The binder covers a surface of a zinc finger CGNR domain-containing protein from Actinomycetes where tryptophan, leucine and other helical side chains lie beside histidine-bearing strands and loops rich in arginine or alanine. All structures and binding outcomes described here come from computation, and none has been measured.

Target sequence: MDFIRYAESAAALLNADMPDVDALLDHLSRREWLHPTVVEDDVDALQGFQSALRPVFEASDRGDVGAVVSTINALLIEHPVTPMISDHDPDDLHMHVANRAASVSELLISESLMGLANLVCDLGATRLGICQAVKCDHVFVDTSPNQSRRYCSERCSSRANVAAYRARQKAAAS

Starting binder sequence: SDGDVNEEEVEKLAKEMMAEKEKLADKMGDDEIDVDEFVYQQLLQLRREGVSERLLQRVKKRFFEFLKAWRKRRRAQQ

Folding the sequences together gives this model.
């Protein structure tokens, strides 16, 4: 499994509004095979995880490598990950997370931590950011070569570009 | 002969898994489905119903044979 995809899924999970089971089912709309297993306790666990995970992105955004590493390690201790190697195609061997527990929340937490831990080790501890768009607090993963990403989405990027254009026009019309 | 594995049951269960996979692929696209996760969840449910581990491994193998053939047919039709 592509670890960047797992890390991006962690950001998406953190950005999701998760008040109830219906919201969790919506979050899993592209993984419908998980729906029969979802329970109310998954929502509580994921809300707790969202709160525990946000400080990792905040630390990364401010460049605090020590806090990123120590917080991820604490979460890995609390939520042990069980990676498995795919064995159905000898020409396409890859890592994936097996759901050893009966809960969907443990699966999503394990994916998030595996992705983030591998991303930090592979690309460095400063690739997790906070969106710079006005009134947006979403997080993102920066895989750009120059660490140039500033926004959680193209929508936020477009809004910022339009605002900058309008500000330049206003200044020019003096 | 054996008490090991019922080949008719292997074929039946693998066909049922493949039919479910086909429905998902028609809905959202084959490349959007994490097949390892899908198979793991399907086998987990069967394991909880008491299906033996030896039967589950045969079902898994048979399912991937069906999947490979199905993907080959789809590419040939495009």

In the starting model, binder Leu24, Ile33 and Phe38 gather around target Trp33. From the binder's second helix, Asp36 hydrogen-bonds to target Ser86, His88 and His94, while Glu37 forms a salt bridge with target Arg31. Each step modifies the running best and is compared with it.

Step 1 combines E20Y and Q45L, and the variant ranks far higher. In the second helix, Gln45 only grazes target Thr37, whereas leucine rests against both Pro36 and Thr37, a plausible match of nonpolar surfaces. In the first helix, Glu20 has no lasting contact, and tyrosine brushes target Glu32 and Trp33. The credit cannot be divided between the substitutions, and both enter the running best.

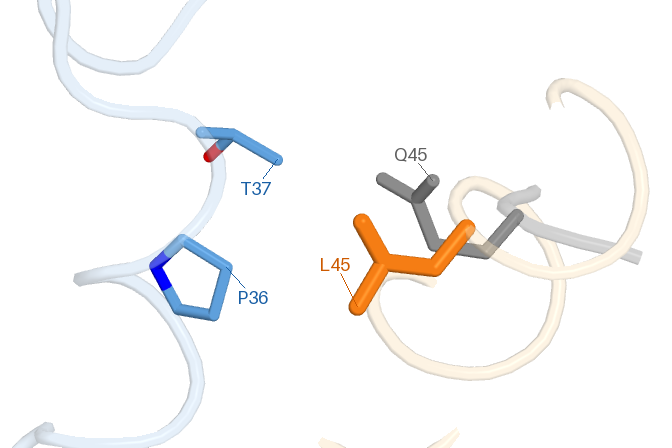
Q45L beside target Pro36 and Thr37, with the old side chain in gray, the new one in orange and target residues in blue. These views use one predicted model apiece and draw its polar contacts as dashes; the discussion ignores those that don't recur across predictions.

Step 2, L45F, is predicted to weaken binding. Phenylalanine meets the same target residues as leucine, Pro36 and Thr37, and binder Arg48 even gains hydrogen bonds to the target backbone. The contacts do not explain the decline, although a rigid ring may fit this spot less comfortably. Leu45 stays.

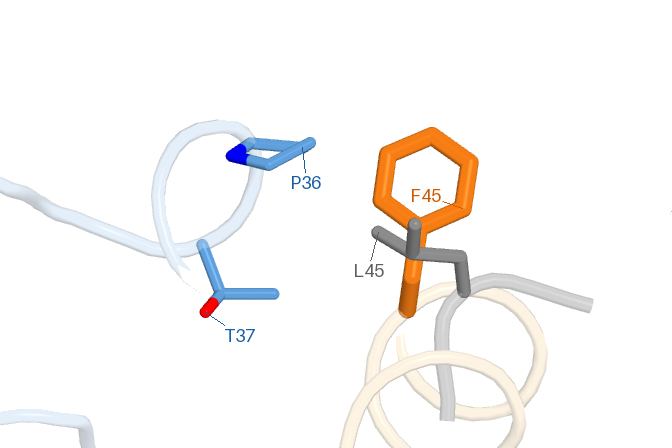
L45F with target Pro36 and Thr37.

Step 3 makes Y20E, F38L and R48G, giving a far poorer predicted binder that is set aside. Position 20 loses its light contact with target Glu32 and Trp33, and position 48 no longer reaches target Thr37 and Ala102. Leu38 still lies against target Trp33, with a smaller side chain. Reduced packing and a helix loosened by glycine could both contribute.

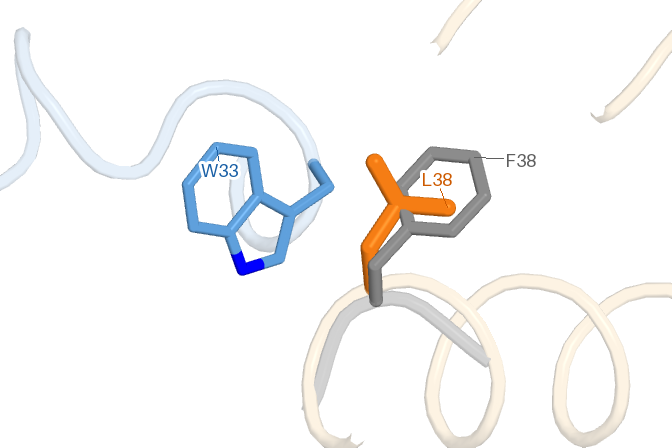
F38L next to target Trp33.

In step 4, E32M with E37S is predicted to be harmful. Methionine in the binder's loop gives up a salt bridge to target Arg30 for a glancing contact with Trp33. Ser37 hydrogen-bonds to target Arg31 and Trp33, but lacks glutamate's salt bridge and its packing against Trp33, Leu34, Ala98 and Leu107. Removing two acids that face arginines is a likely cause, even though binder Asp34 now pairs with Arg31. Both glutamates are retained.

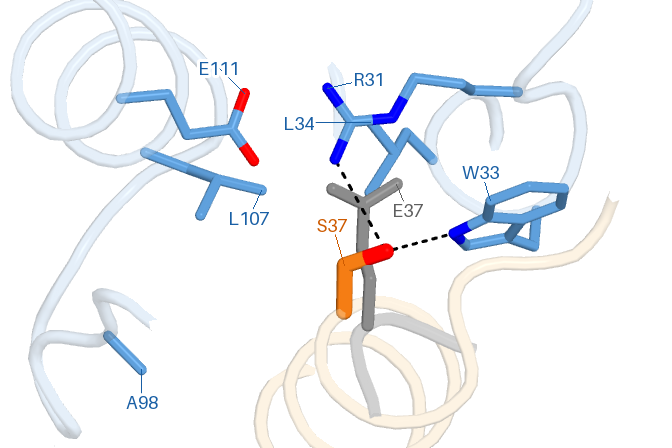
E37S among target Arg31, Trp33, Leu34, Ala98, Leu107 and Glu111.

Step 5 pairs Y20V with Q41Y and ranks about level with the running best, which is unchanged. Gln41 touches target Leu34 and hydrogen-bonds to Thr37; tyrosine packs against both, reaches Leu107 and bonds to the Ser103 backbone. Valine loses the faint contacts of binder Tyr20. The two effects may cancel, or each may be small.

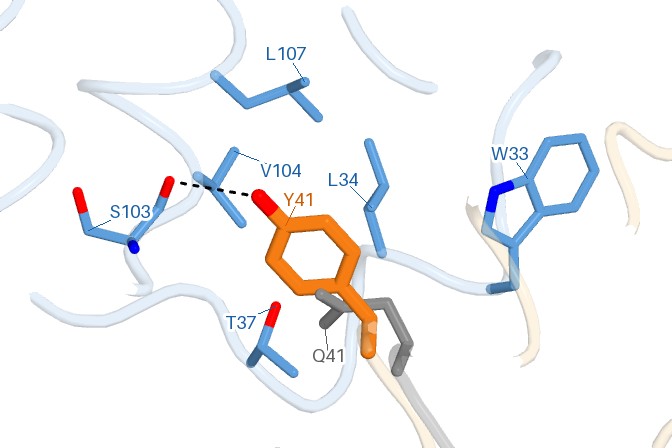
Q41Y with target Trp33, Leu34, Thr37, Ser103, Val104 and Leu107.

V35H, in step 6, is predicted to be harmless. Val35, early in the binder's second helix, only skims target His88, and histidine finds no stable partner, so little seems to be at stake. The substitution is not carried forward.

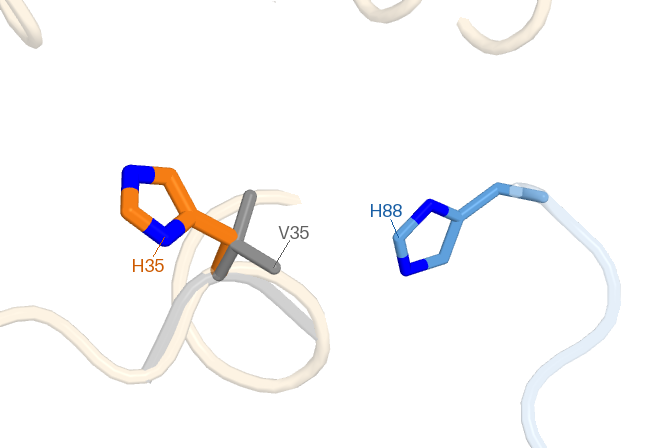
V35H near target His88.

Step 7 introduces D36L and F38L, which together are predicted to be severely damaging. The variant cannot be placed reliably on the target, so its contacts are unknown. Leucine cannot supply the hydrogen bonds that Asp36 makes to target Ser86 and His94, and at position 38 it offers target Trp33 no aromatic ring. Either loss may matter, and neither substitution is kept.

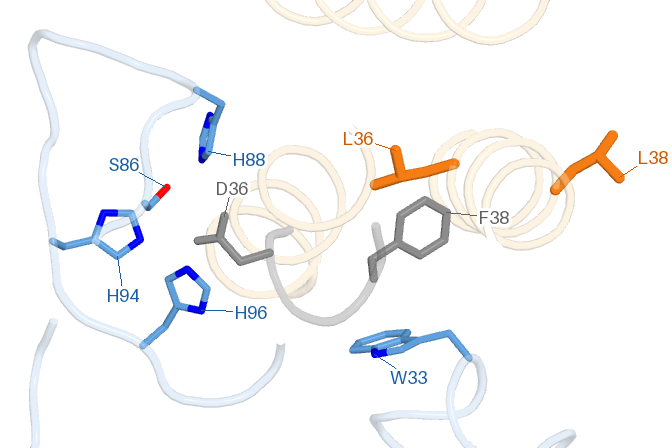
D36L and F38L laid onto the earlier design's pose, with target Trp33, Ser86, His88, His94 and His96.

Step 8, N6S, leaves predicted binding essentially unchanged. Neither asparagine nor serine engages the target from this loop near the binder's amino terminus, and the running best keeps Asn6.

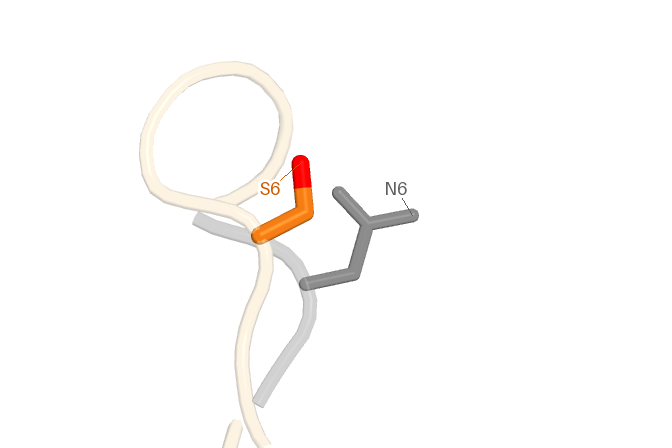
N6S, with no target residue close enough to be drawn.

Step 9 brings K21F, D26E and Y40D, a set predicted to be helpful. Positions 21 and 26, in the first helix, have no persistent target contact before or after. Tyr40 lies against target Ala98 and Asn99 and bonds to the backbone of Asn99 and Ala101. Aspartate keeps the Asn99 bond and adds one to target His96, while binder Gln41 also bonds to Asn99. A short hydrogen-bond acceptor may suit this polar edge, though its effect is not isolated. All three join the running best.

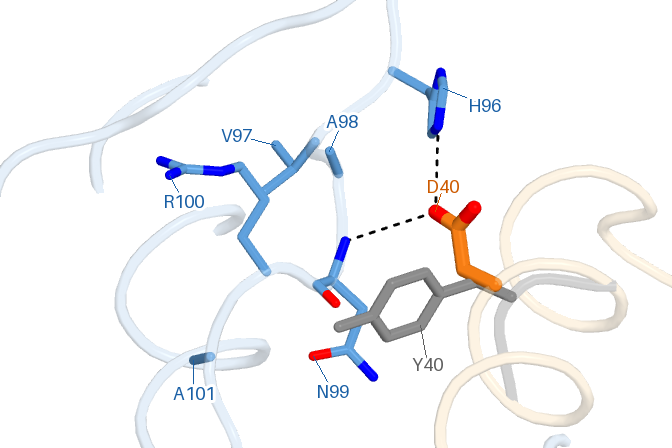
Y40D alongside the target stretch from His96 to Ala101.

With Y20F, E32L and F38S, step 10 ranks far lower. Phe20 settles against target Trp33, but Leu32 merely brushes that residue and forfeits the salt bridge to target Arg30. Ser38 still touches Trp33, with much less nonpolar surface than phenylalanine. The lost charge pair and thinner cover for the tryptophan are plausible causes, and the variant is dropped.

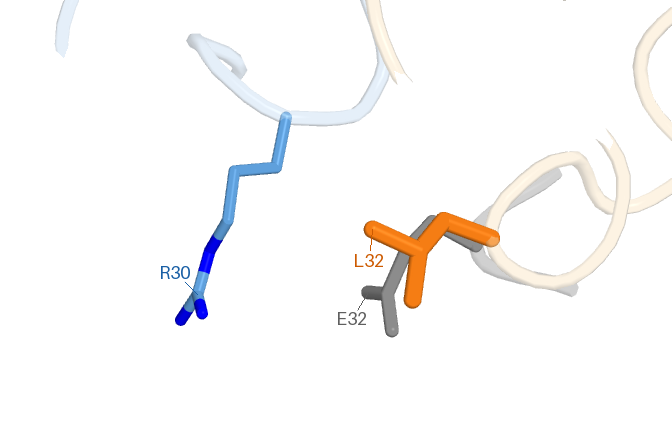
E32L beside target Arg30.

Step 11 combines E37R, D40G and L45F and is predicted to weaken binding greatly. No dependable bound arrangement emerges, so any explanation rests on the earlier contacts. Arginine puts a positive charge where Glu37 pairs with target Arg31, and glycine removes the side chain that bonds to target His96. L45F is already unfavorable alone in step 2. None is adopted.

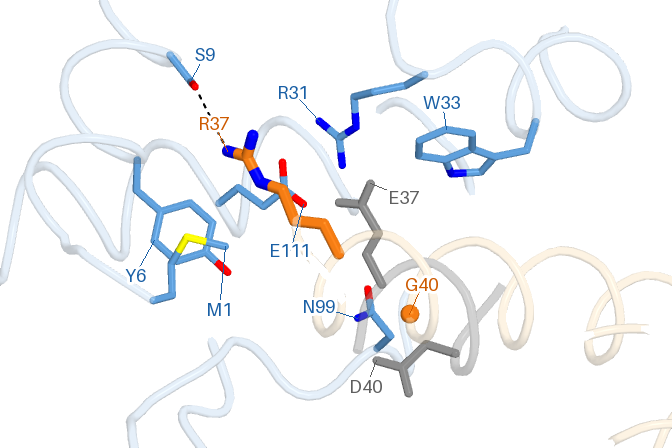
E37R and D40G with target residues including Arg31, Trp33, Asn99 and Glu111.

In step 12, D34A and F64L yield a poorer predicted binder. Alanine in the binder's loop loses a salt bridge to target Arg5 and only grazes Trp33. In the third helix, Leu64 maintains phenylalanine's contact with target His88. Elsewhere, binder Asp36 sits close to the like-charged target Asp87, and the bonds from binder Asp40 to target His96 and from binder Gln41 to target Asn99 disappear. This suggests a shift across the polar patch, and the running best stands.

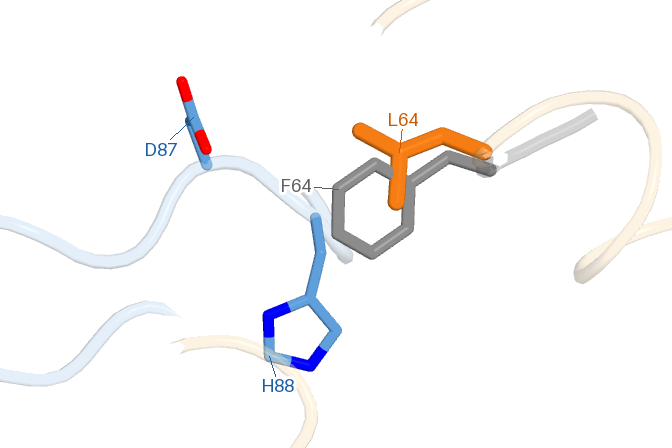
F64L near target Asp87 and His88.

Step 13, E26D, is predicted to be tolerated, with no appreciable change in rank. Neither acid holds a contact with the target. Because this reverses one part of step 9, that gain more likely comes from Y40D, K21F or both. Glu26 remains in the binder.

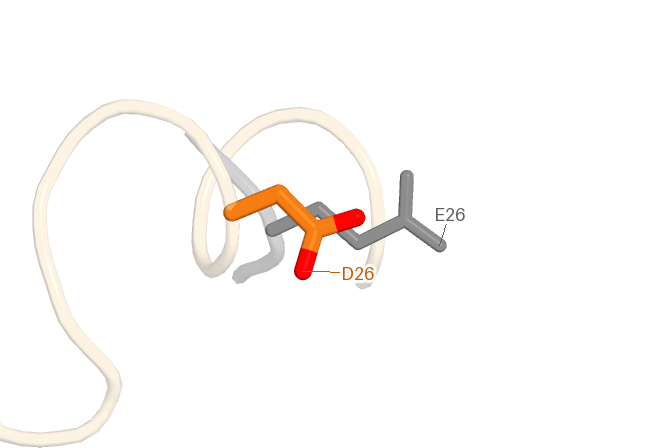
E26D, with no target residue near enough to appear.

Step 14, Q41F, is predicted to strengthen binding. Glutamine touches target Trp33 and Leu34 and hydrogen-bonds to Thr37 and Asn99. Phenylalanine gives up those bonds and nestles among target Leu34, Thr37, Ala101, Ser103, Val104 and Leu107. Filling this largely nonpolar pocket appears to be worth more than the polar bonds it replaces, and the variant becomes the running best.

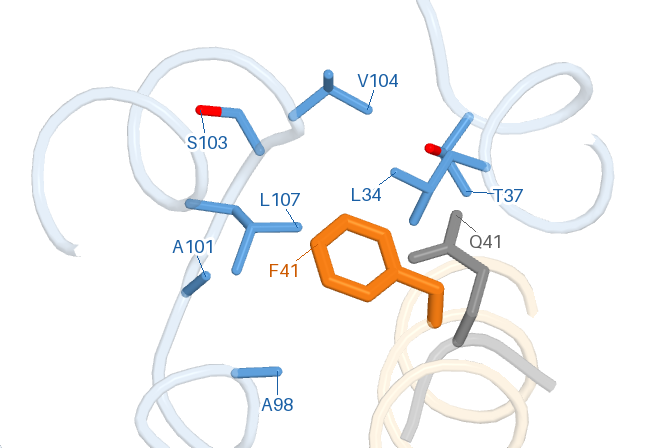
Q41F among target Leu34, Thr37, Ala98, Ala101, Ser103, Val104 and Leu107.

R48A, in step 15, is predicted to be very harmful. In the running best, Arg48 reaches from the second helix to the backbone of target Thr37 and Ala102, whereas alanine makes no lasting contact. Binder Asp36 also loses its bond to target His88. This lone substitution shows that the arginine matters, probably because its long side chain donates hydrogen bonds that secure this end of the helix. Arg48 is retained.

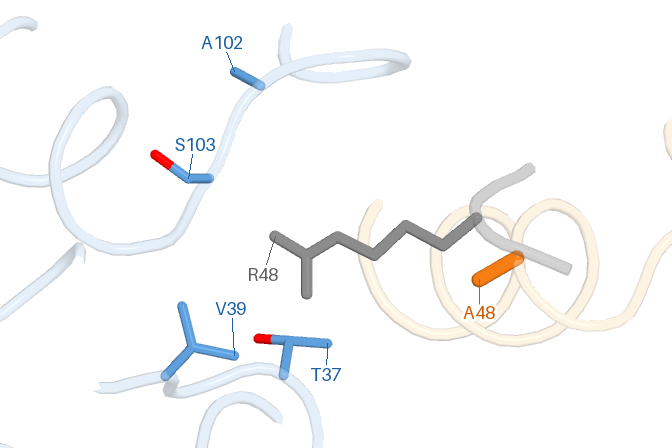
R48A with target Thr37, Val39, Ala102 and Ser103.

Step 16 joins F41Y to R48E, and the design ranks far lower. Tyr41 stays against target Leu34, Thr37 and Leu107 and bonds to Asn99 and the Ser103 backbone, but no longer packs against Ala101 or Val104. Glu48 cannot donate arginine's hydrogen bonds and loses hold of the target. Given step 15, that loss could explain much of the decline. Neither substitution is carried forward.

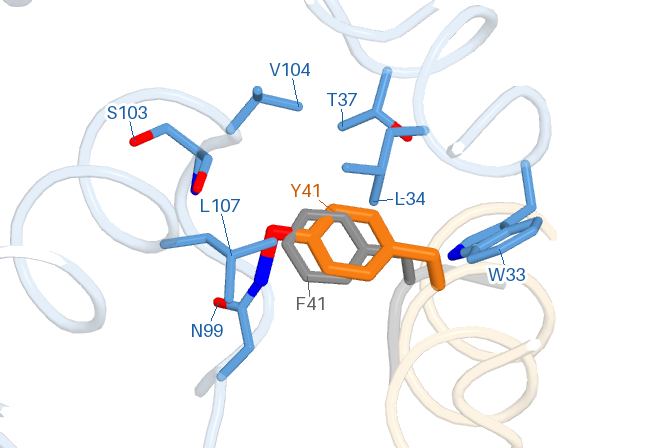
F41Y with target Trp33, Leu34, Thr37, Asn99, Ser103, Val104 and Leu107.

In step 17, D40Y with F41Y is predicted to be damaging. Tyr40 exchanges the bonds to target His96 and Asn99 for backbone bonds at Arg100 and Ala101. Tyr41 also bonds to the Ala101 backbone but loses packing against target Ser103 and Val104, and binder Asp36 loses its bond to target Ser86. The new bonds apparently do not compensate, so Asp40 and Phe41 stay.

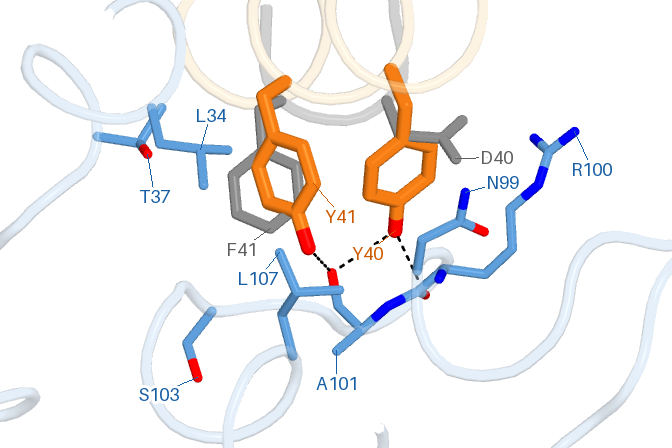
D40Y and F41Y with target Leu34, Thr37, Asn99, Arg100, Ala101, Ser103 and Leu107.

Step 18 makes K27R, M28R and F64Y, and the result ranks lower. Arg27 preserves lysine's salt bridge to target Glu32, and Tyr64 still rests on target His88. In the first helix, Arg28 abandons methionine's packing against target Trp33, pairing with target Glu32 and bonding to the Ser29 backbone while pressing close to Arg30. Charge repulsion and lost nonpolar contact may outweigh the additions, although the other two substitutions could contribute. The variant is not kept.

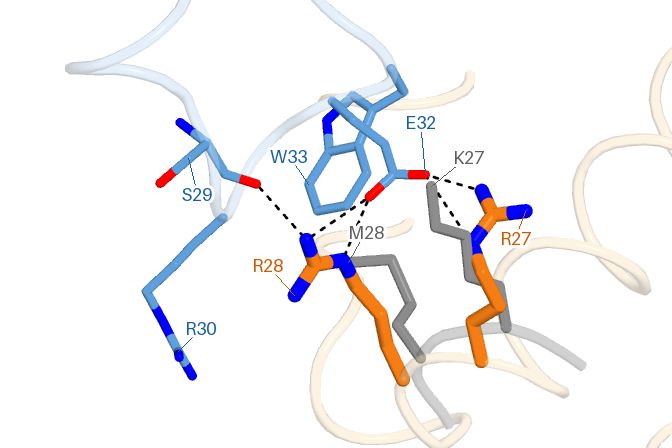
K27R and M28R near target Ser29, Arg30, Glu32 and Trp33.

The best design overall is that of step 14. It carries E20Y, K21F, D26E, Y40D, Q41F and Q45L, has a confidently modelled interface, and is a far better predicted binder than the start.

Final binder sequence: SDGDVNEEEVEKLAKEMMAYFEKLAEKMGDDEIDVDEFVDFQLLLLRREGVSERLLQRVKKRFFEFLKAWRKRRRAQQ

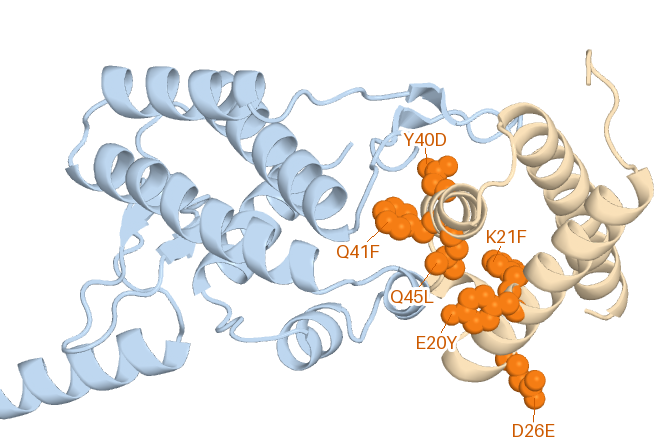
The final complex, with the target in pale blue, the binder in pale orange and side chains that differ from the start as orange spheres.

The predictions favor an interface carried mainly by the binder's second helix. Single substitutions give the clearest guidance: phenylalanine at 41 for the pocket around target Leu34, Val104 and Leu107, leucine rather than phenylalanine at 45 against target Pro36 and Thr37, and arginine at 48 for the backbone of target Thr37 and Ala102. Combined substitutions suggest, less directly, aspartates at 36 and 40 for the target's histidine-rich patch and glutamates at 32 and 37 opposite target Arg30 and Arg31. They also point to substantial nonpolar side chains, such as binder Met28 and Phe38, around target Trp33.

Binder positions 6, 26 and 35 accept the alternatives tried. The predictions argue against removing Arg48, and, with less certainty about each cause, against neutralizing or reversing the interface acids, shrinking Phe38, or placing a positive charge beside the target's arginines.